Swaps in a minibinder against an HD phosphohydrolase

The target is a metal dependent phosphohydrolase, HD region, from Hyphomicrobiales.

Target sequence: MTMTLGKAIALAAAAHRDETDSKSGEAYMLHVMRVVLAVRGGKERIVAALHDVVEHVEGWSFERLASEGCDAETVAAVDALTRRDGEAYLDFAKRAAANALARPVKIADLRDNLAAVLEHEPEETREEKARKYREALSLIGAAED

Starting binder sequence: DEEEERELRFLRRFRRMRRAGWPPAALVEFLLAVIAFLENGGDEDDLDDFLARFDDRFRRRRRRR

Predicted structure:
């Protein structure tokens, strides 16, 4: 069985069904979809749809991604996008950006998080929290002007 | 190909709905409905008709009587 974008989105929607995005207060799946829409390649979109299922959803593993039809390149990209215990945030960003398939997904993810902070974060903490995402984008060579 | 083409129409429709300002809850409902349609073997030829049922602009106007 080969993973398709439709299947990936269906699995992600089921996995994140009850998950709320803490920044916006809306369904987490909407963040996932914005990341999917921000990347262009078919495999990039599959990685984007699945990028958080292993990190926070019980019952998901890299072995399950393979069993559902993800090829080795796709599994490695989702692995690169899954933060490890004790990993510093900027080290995680570098590792994710070093994987060619994961890189556009990580950039899209950082940009979506930055946009959410700018839109929803209270004024007094907005710039401090936005700096985190801007620093990660700058570190991996994707800073905005 | 046929499956990829269906997914592209779905993504284009979703993007248009976002640009038109559909509320987040309606976007989630749309996603779940499309996923159910595809999982139940929905035909590509029927997809446009299926998606037309989720034109929230018409339903908002009619619901407000």
């Amino acid at each position: 069985m080969t993973m398709t974008l439709g299947k990936a989105i269906a699995l992600a929607a089921a996995a994140h069904r009850d998950e709320t995005d803490s920044k916006s207060g809306e369904a987490y799946m909407l963040h996932v979809m914005r990341v999917v829409l921000a990347v262009r390649g078919g495999k990039e979109r599959i990685v984007a749809a699945l990028h958080d299922v292993v990190e926070h959803v019980e019952g998901w593993s890299f072995e399950r991604l393979a069993s559902e039809g993800c090829d080795a390149e796709t599994v490695a990209a989702v692995d690169a996008l899954t933060r490890r215990d004790g990993e510093a945030y900027l080290d995680f960003a570098k590792r994710a950006a070093a994987n060619a398939l994961a890189r556009p997904v990580k950039i899209a993810d950082l940009r979506d998080n930055l946009a959410a902070v700018l839109e929803h974060e209270p004024e007094e903490t907005r710039e401090e929290k936005a700096r985190k995402y801007r620093e990660a984008l700058s570190l991996i060579g994707a800073a905005e002007d | 190909d046929e499956e990829e083409e269906r997914e592209l129409r779905f993504l284009r429709r979703f993007r248009r709905m976002r640009r038109a300002g559909w509320p987040p809850a309606a976007l989630v409902e749309f996603l779940l409905a499309v996923i159910a349609f595809l999982e139940n073997g929905g035909d590509e030829d029927d997809l446009d008709d299926f998606l037309a049922r989720f034109d929230d602009r018409f339903r908002r106007r009619r619901r407000r009587r």

All structures and binding changes here are computational predictions, and none has been checked by experiment.

1. Q: The starting binder is the first parent sequence, the best so far against which each design is judged. Its F14, on helix 1, rests against target L30, M33 and L37. What does F14→Y do?
A: The swap is computed to be about neutral and is not kept. Y14 still touches target M33 and L37 but loses L30. The retained aromatic ring probably does most of the work, with the hydroxyl adding no net benefit.

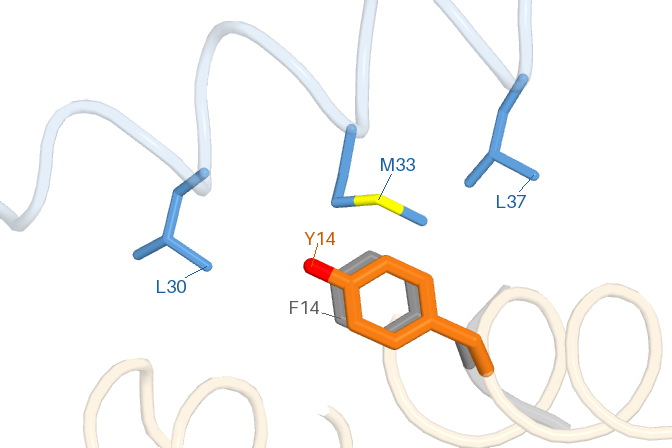
F14→Y, with the old side chain in gray, the new one in orange, and target L30, M33 and L37 in blue. These views use one predicted model apiece and draw its polar contacts as dashes; the discussion ignores those that don't recur across predictions.

2. Q: What if F14→M offers target L30, M33 and L37 a flexible side chain instead?
A: This design is predicted to bind worse, so F14 stays. No reliable binding position emerges. Methionine is hydrophobic too, but the patch may need the broad, rigid face of a ring.

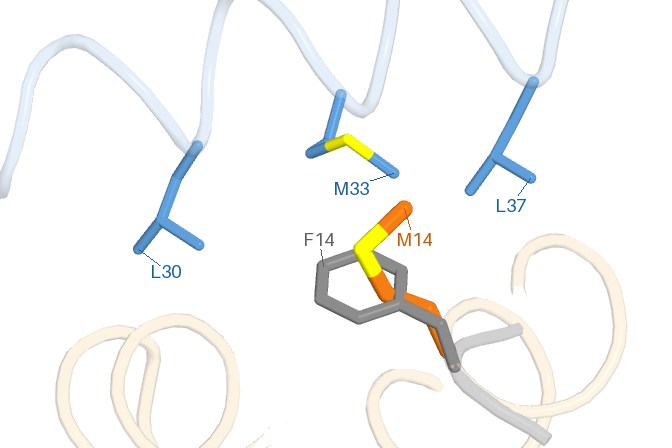
F14→M laid onto the parent sequence's pose, beside target L30, M33 and L37.

3. Q: Binder E39, on helix 2, only grazes target A10. How does E39→Y fare?
A: It is computed to be unfavorable and is dropped. The binder's placement becomes uncertain, and the faint original contact does not explain why.

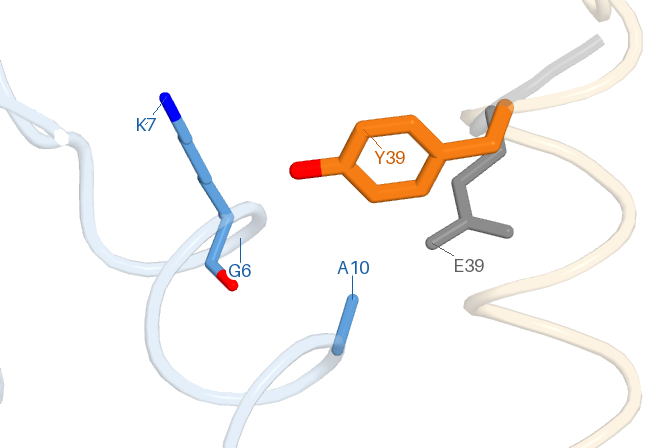
E39→Y overlaid on the parent sequence's pose, with target G6, K7 and A10.

4. Q: On helix 1, binder R15 lies against target L37 and hydrogen bonds to its backbone. What follows from R15→Y?
A: The design is predicted to bind worse, and R15 remains. The new contacts cannot be assigned with confidence. A stiff, bulky ring may fit poorly where arginine can bend.

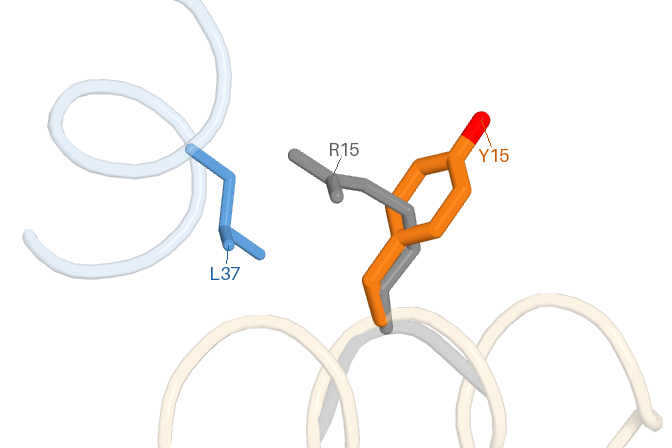
R15→Y next to target L37.

5. Q: Binder L11, also on helix 1, nestles against target V36, L37 and R45. What happens when L11→A shortens it?
A: Shortening is computed to be unfavorable, and the parent sequence stands. The model finds no convincing arrangement, possibly because a methyl group cannot fill the space that leucine occupies.

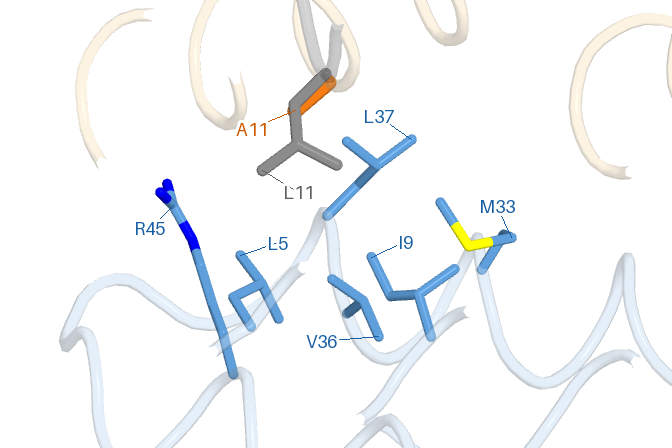
L11→A placed on the parent sequence's pose, among target L5, I9, M33, V36, L37 and R45.

6. Q: And if L11→F enlarges the side chain facing target V36, L37 and R45?
A: This design is also predicted to bind worse and is set aside, with no dependable picture of its interface. Since both a smaller and a larger residue lose, the site probably selects for leucine's size and shape.

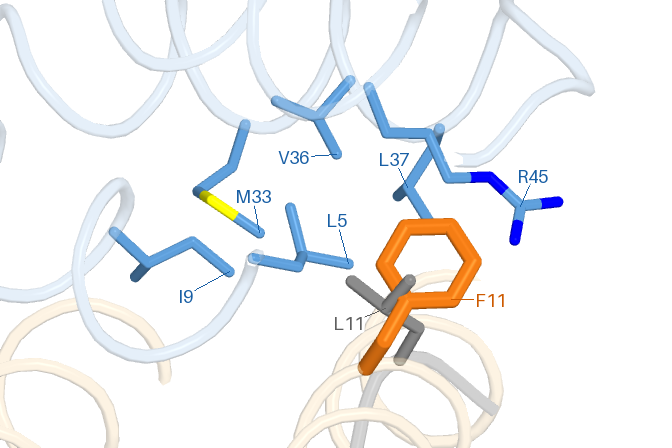
L11→F among target L5, I9, M33, V36, L37 and R45.

7. Q: Near the start of helix 1, binder E3 touches target T4 and hydrogen bonds to it. What is the effect of E3→Q?
A: Predicted binding is essentially unchanged, so E3 is retained. Q3 loses the hydrogen bond and only brushes target T4, which suggests that this bond contributes little.

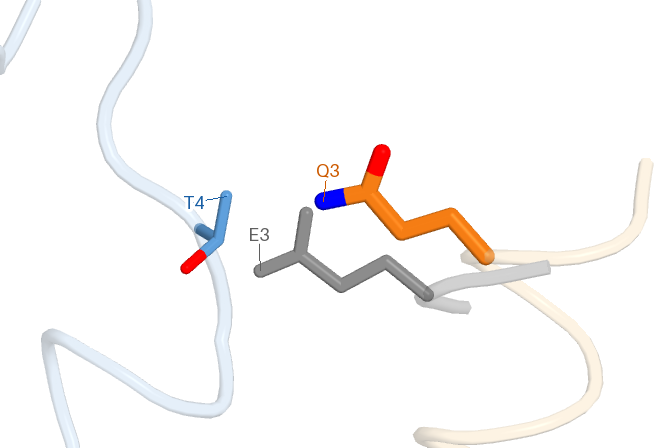
E3→Q beside target T4.

8. Q: Binder F10, on helix 1, leans on target I9. How does F10→I compare?
A: The swap is computed to be unfavorable and is discarded. The complex is too uncertain to show new contacts. Isoleucine is shorter and lacks a flat ring, so it may cover this surface less well.

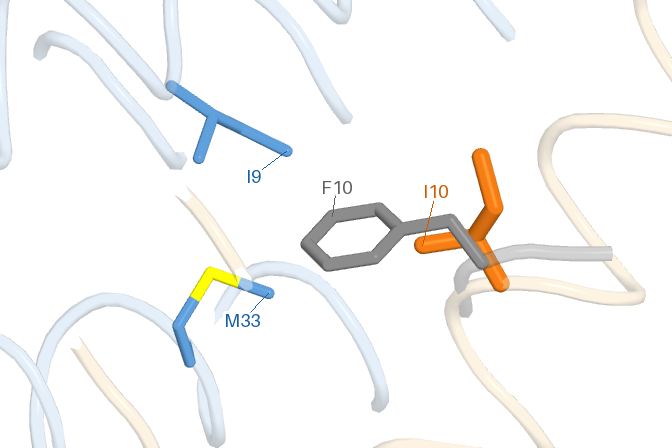
F10→I with target I9 and M33.

9. Q: What does R15→A do to the binder position that touches target L37 and bonds to its backbone?
A: The design is predicted to bind about as well as the parent sequence, which stays in place. A15 keeps contact with target L37 without the hydrogen bond. That bond therefore looks dispensable, making bulk or shape the likelier problem with tyrosine.

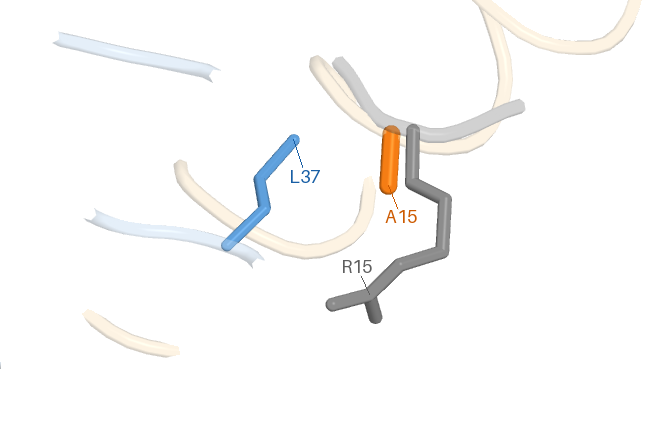
R15→A next to target L37.

10. Q: F14→L puts a branched aliphatic residue where the binder's ring meets target L30, M33 and L37. What is the result?
A: Leucine is computed to be unfavorable here and is not adopted. No well-defined complex is found. With tyrosine tolerated and both methionine and leucine losing, aromatic shape seems to matter beyond hydrophobicity.

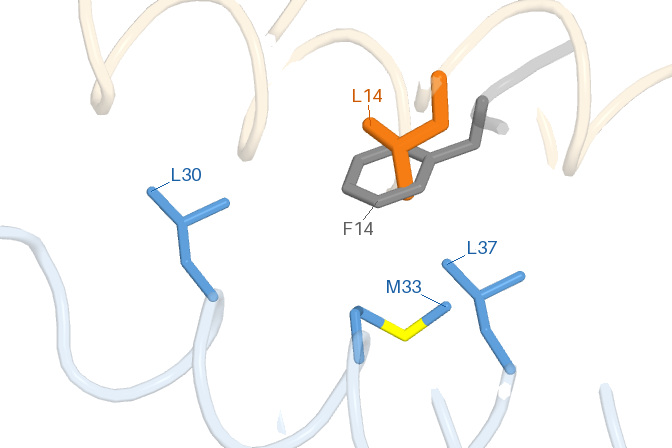
F14→L facing target L30, M33 and L37.

11. Q: Binder L27, on helix 2, makes only glancing contact with target L30. What comes of L27→Q?
A: The swap is computed to be roughly neutral and is not carried forward. Q27 likewise just skims target L30, while binder L11 picks up a contact with target L5. Position 27 is probably peripheral enough to accept a polar group.

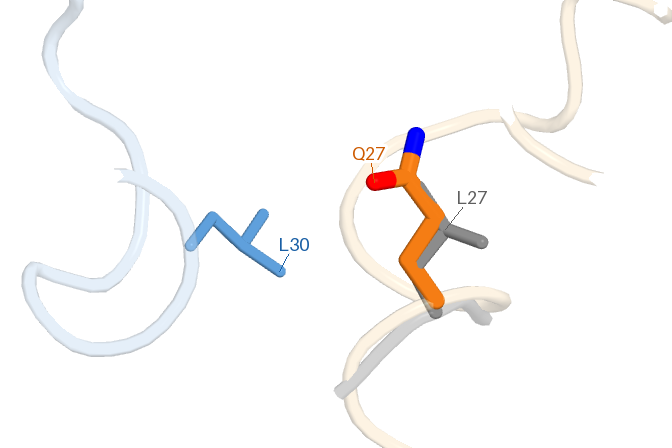
L27→Q near target L30.

12. Q: Binder R18, on helix 1, sits against target R34 although both are positively charged. How does R18→K turn out?
A: The lysine design is predicted to bind worse, so R18 is kept. Its position on the target is unresolved. Arginines can stack their flat guanidinium groups, and lysine may keep the repulsion while losing that kind of packing.

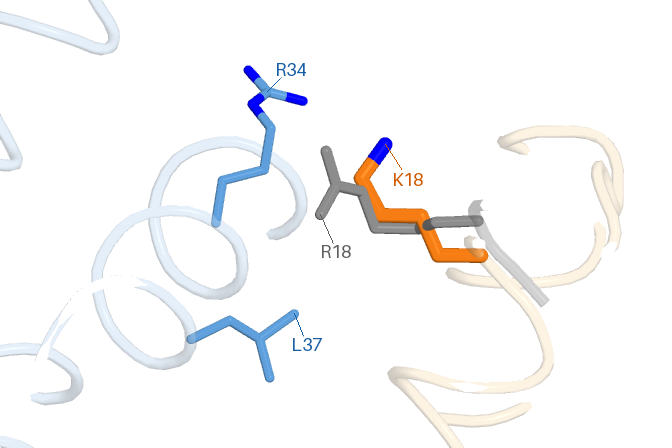
R18→K with target R34 and L37.

13. Q: Binder E7, on helix 1, contacts target L5 and G6 and hydrogen bonds to their backbone. What does E7→P bring?
A: It is computed to be unfavorable and is rejected, with no trustworthy placement of the binder. Proline's side chain cannot accept those hydrogen bonds, and it may also distort helix 1.

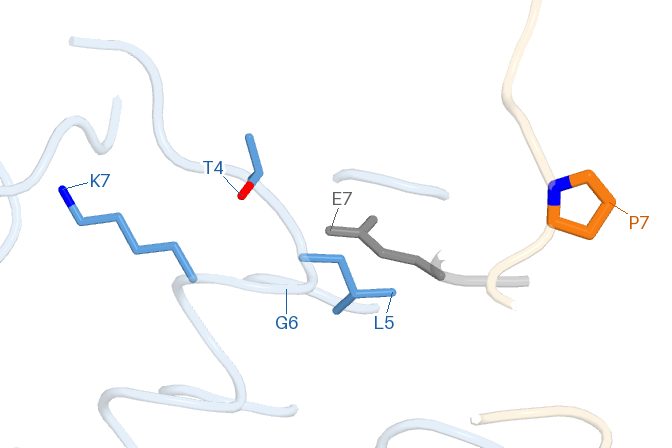
E7→P superimposed on the parent sequence's pose, with target T4, L5, G6 and K7.

14. Q: What about E7→K, which reverses the binder's charge beside target L5 and G6?
A: This design is predicted to bind worse, leaving E7 in place. Its contacts are uncertain. Target L5 and G6 begin a helix, where exposed backbone NH groups probably suit a carboxylate better than a positive amine.

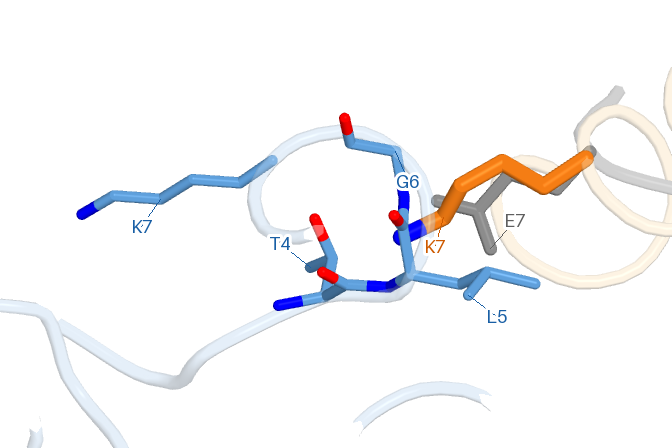
E7→K laid onto the parent sequence's pose, with target T4, L5, G6 and K7.

15. Q: On helix 2, binder V28 touches target L30. How does the design respond to V28→P?
A: The swap is computed to be unfavorable and is left behind. The binder has no clear seat on the target. Proline lacks a backbone NH and may disturb helix 2 where it meets the target.

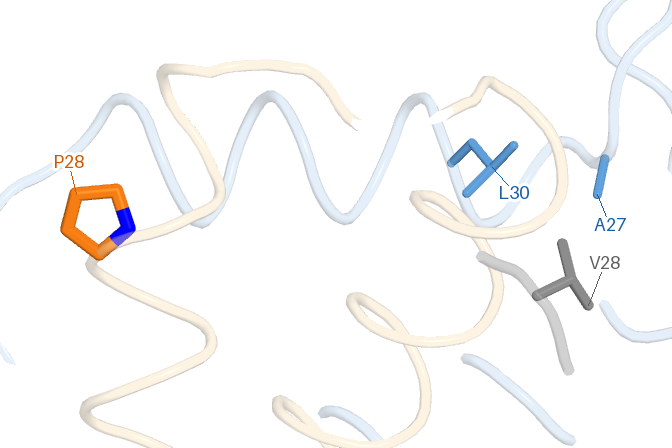
V28→P overlaid on the parent sequence's pose, near target A27 and L30.

16. Q: Back at the binder ring that touches target I9, what does F10→L do?
A: The design is predicted to bind worse, so F10 stays. Again no reliable interface emerges. Leucine suits helices better than isoleucine does, so their shared loss points toward the missing ring.

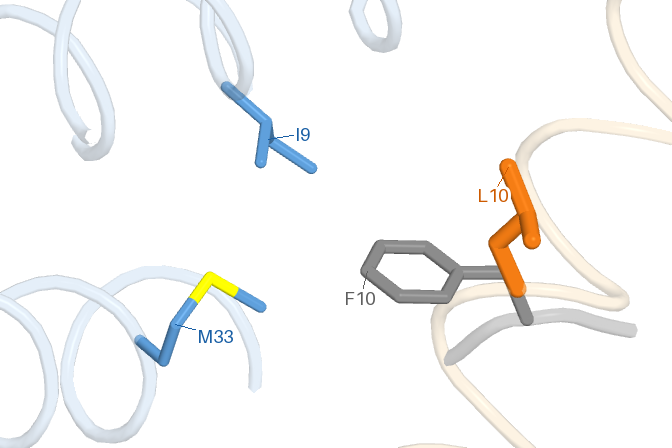
F10→L with target I9 and M33.

17. Q: V28→Y replaces the binder's small contact on target L30 with a large aromatic residue. What is the outcome?
A: This design is predicted to bind far better and becomes the parent sequence. Y28 keeps target L30 and extends to A27 and M29, while binder L11 gains target L5. The ring probably covers surface that valine cannot reach. The L11 contact also appears with the neutral L27→Q, so it is a less likely cause.

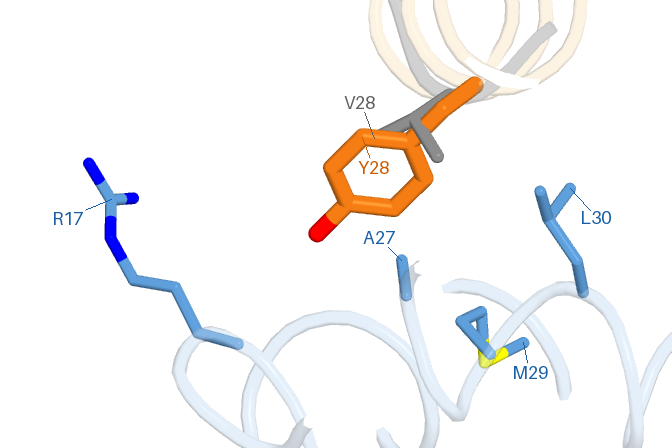
V28→Y with target R17, A27, M29 and L30.

18. Q: In the parent sequence carrying Y28, binder R6 on helix 1 has no consistent contact with the target. What does R6→V change?
A: The swap is computed to be favorable and is kept. V6 makes no lasting target contact either, and binder F10 loses a contact with target M33, so the contacts do not explain the gain. An indirect effect on the binder's charge or shape is possible.

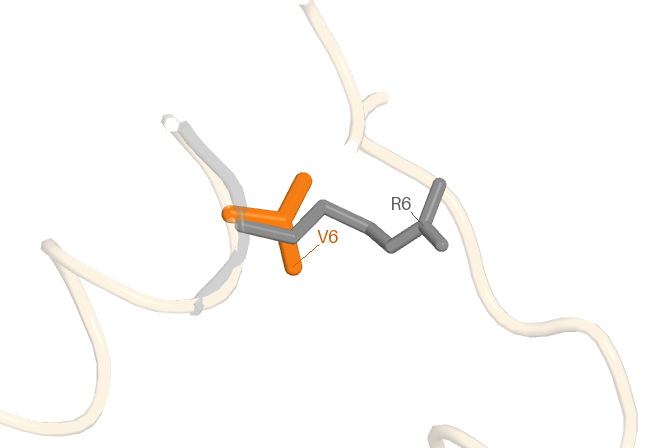
R6→V, with no target residue near enough to be drawn.

The best design carries V28→Y and R6→V. It is predicted to bind far better than the starting binder, and its interface is modelled with confidence.

Final binder sequence: DEEEEVELRFLRRFRRMRRAGWPPAALYEFLLAVIAFLENGGDEDDLDDFLARFDDRFRRRRRRR

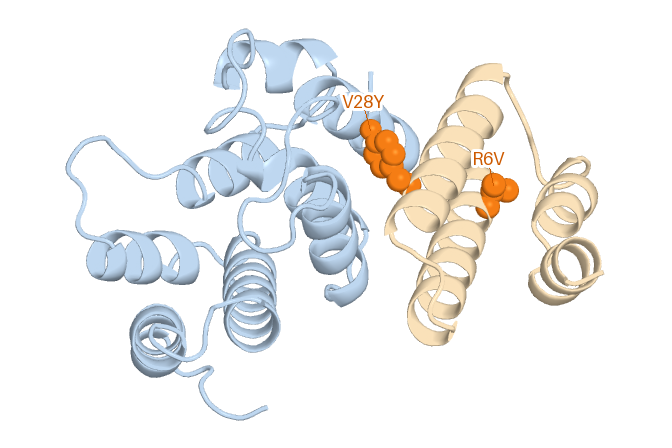
The whole final complex, with the target in pale blue, the binder in pale orange, and the side chains from R6→V and V28→Y as orange spheres.

What does this target want from a binder? The predictions favor two helices that cover the hydrophobic surface around target L30, M33 and L37. On helix 1, they favor leucine at 11 against target L5, V36, L37 and R45, and an aromatic ring at 14 against target M33 and L37. These are flanked by glutamate at 7, bonding to the target backbone at G6, and arginine at 18, lying against target R34. Phenylalanine is preferred at binder position 10 in the starting design, although it is not among the final contacts.

On helix 2, tyrosine at 28 gives the largest predicted gain and touches target A27 and L30 in the final model. Binder P24, L31 and I35, none of them varied, meet target E26, M29 and M33, and I9 and A10, respectively. Away from the interface, valine is favored over arginine at binder position 6, while the hydrogen bonds from binder positions 3 and 15 appear optional.

In the binder, the predictions argue against aliphatic replacements at 10 or 14, alanine or phenylalanine at 11, proline at 7 or 28, lysine at 7 or 18, and tyrosine at 15 or 39.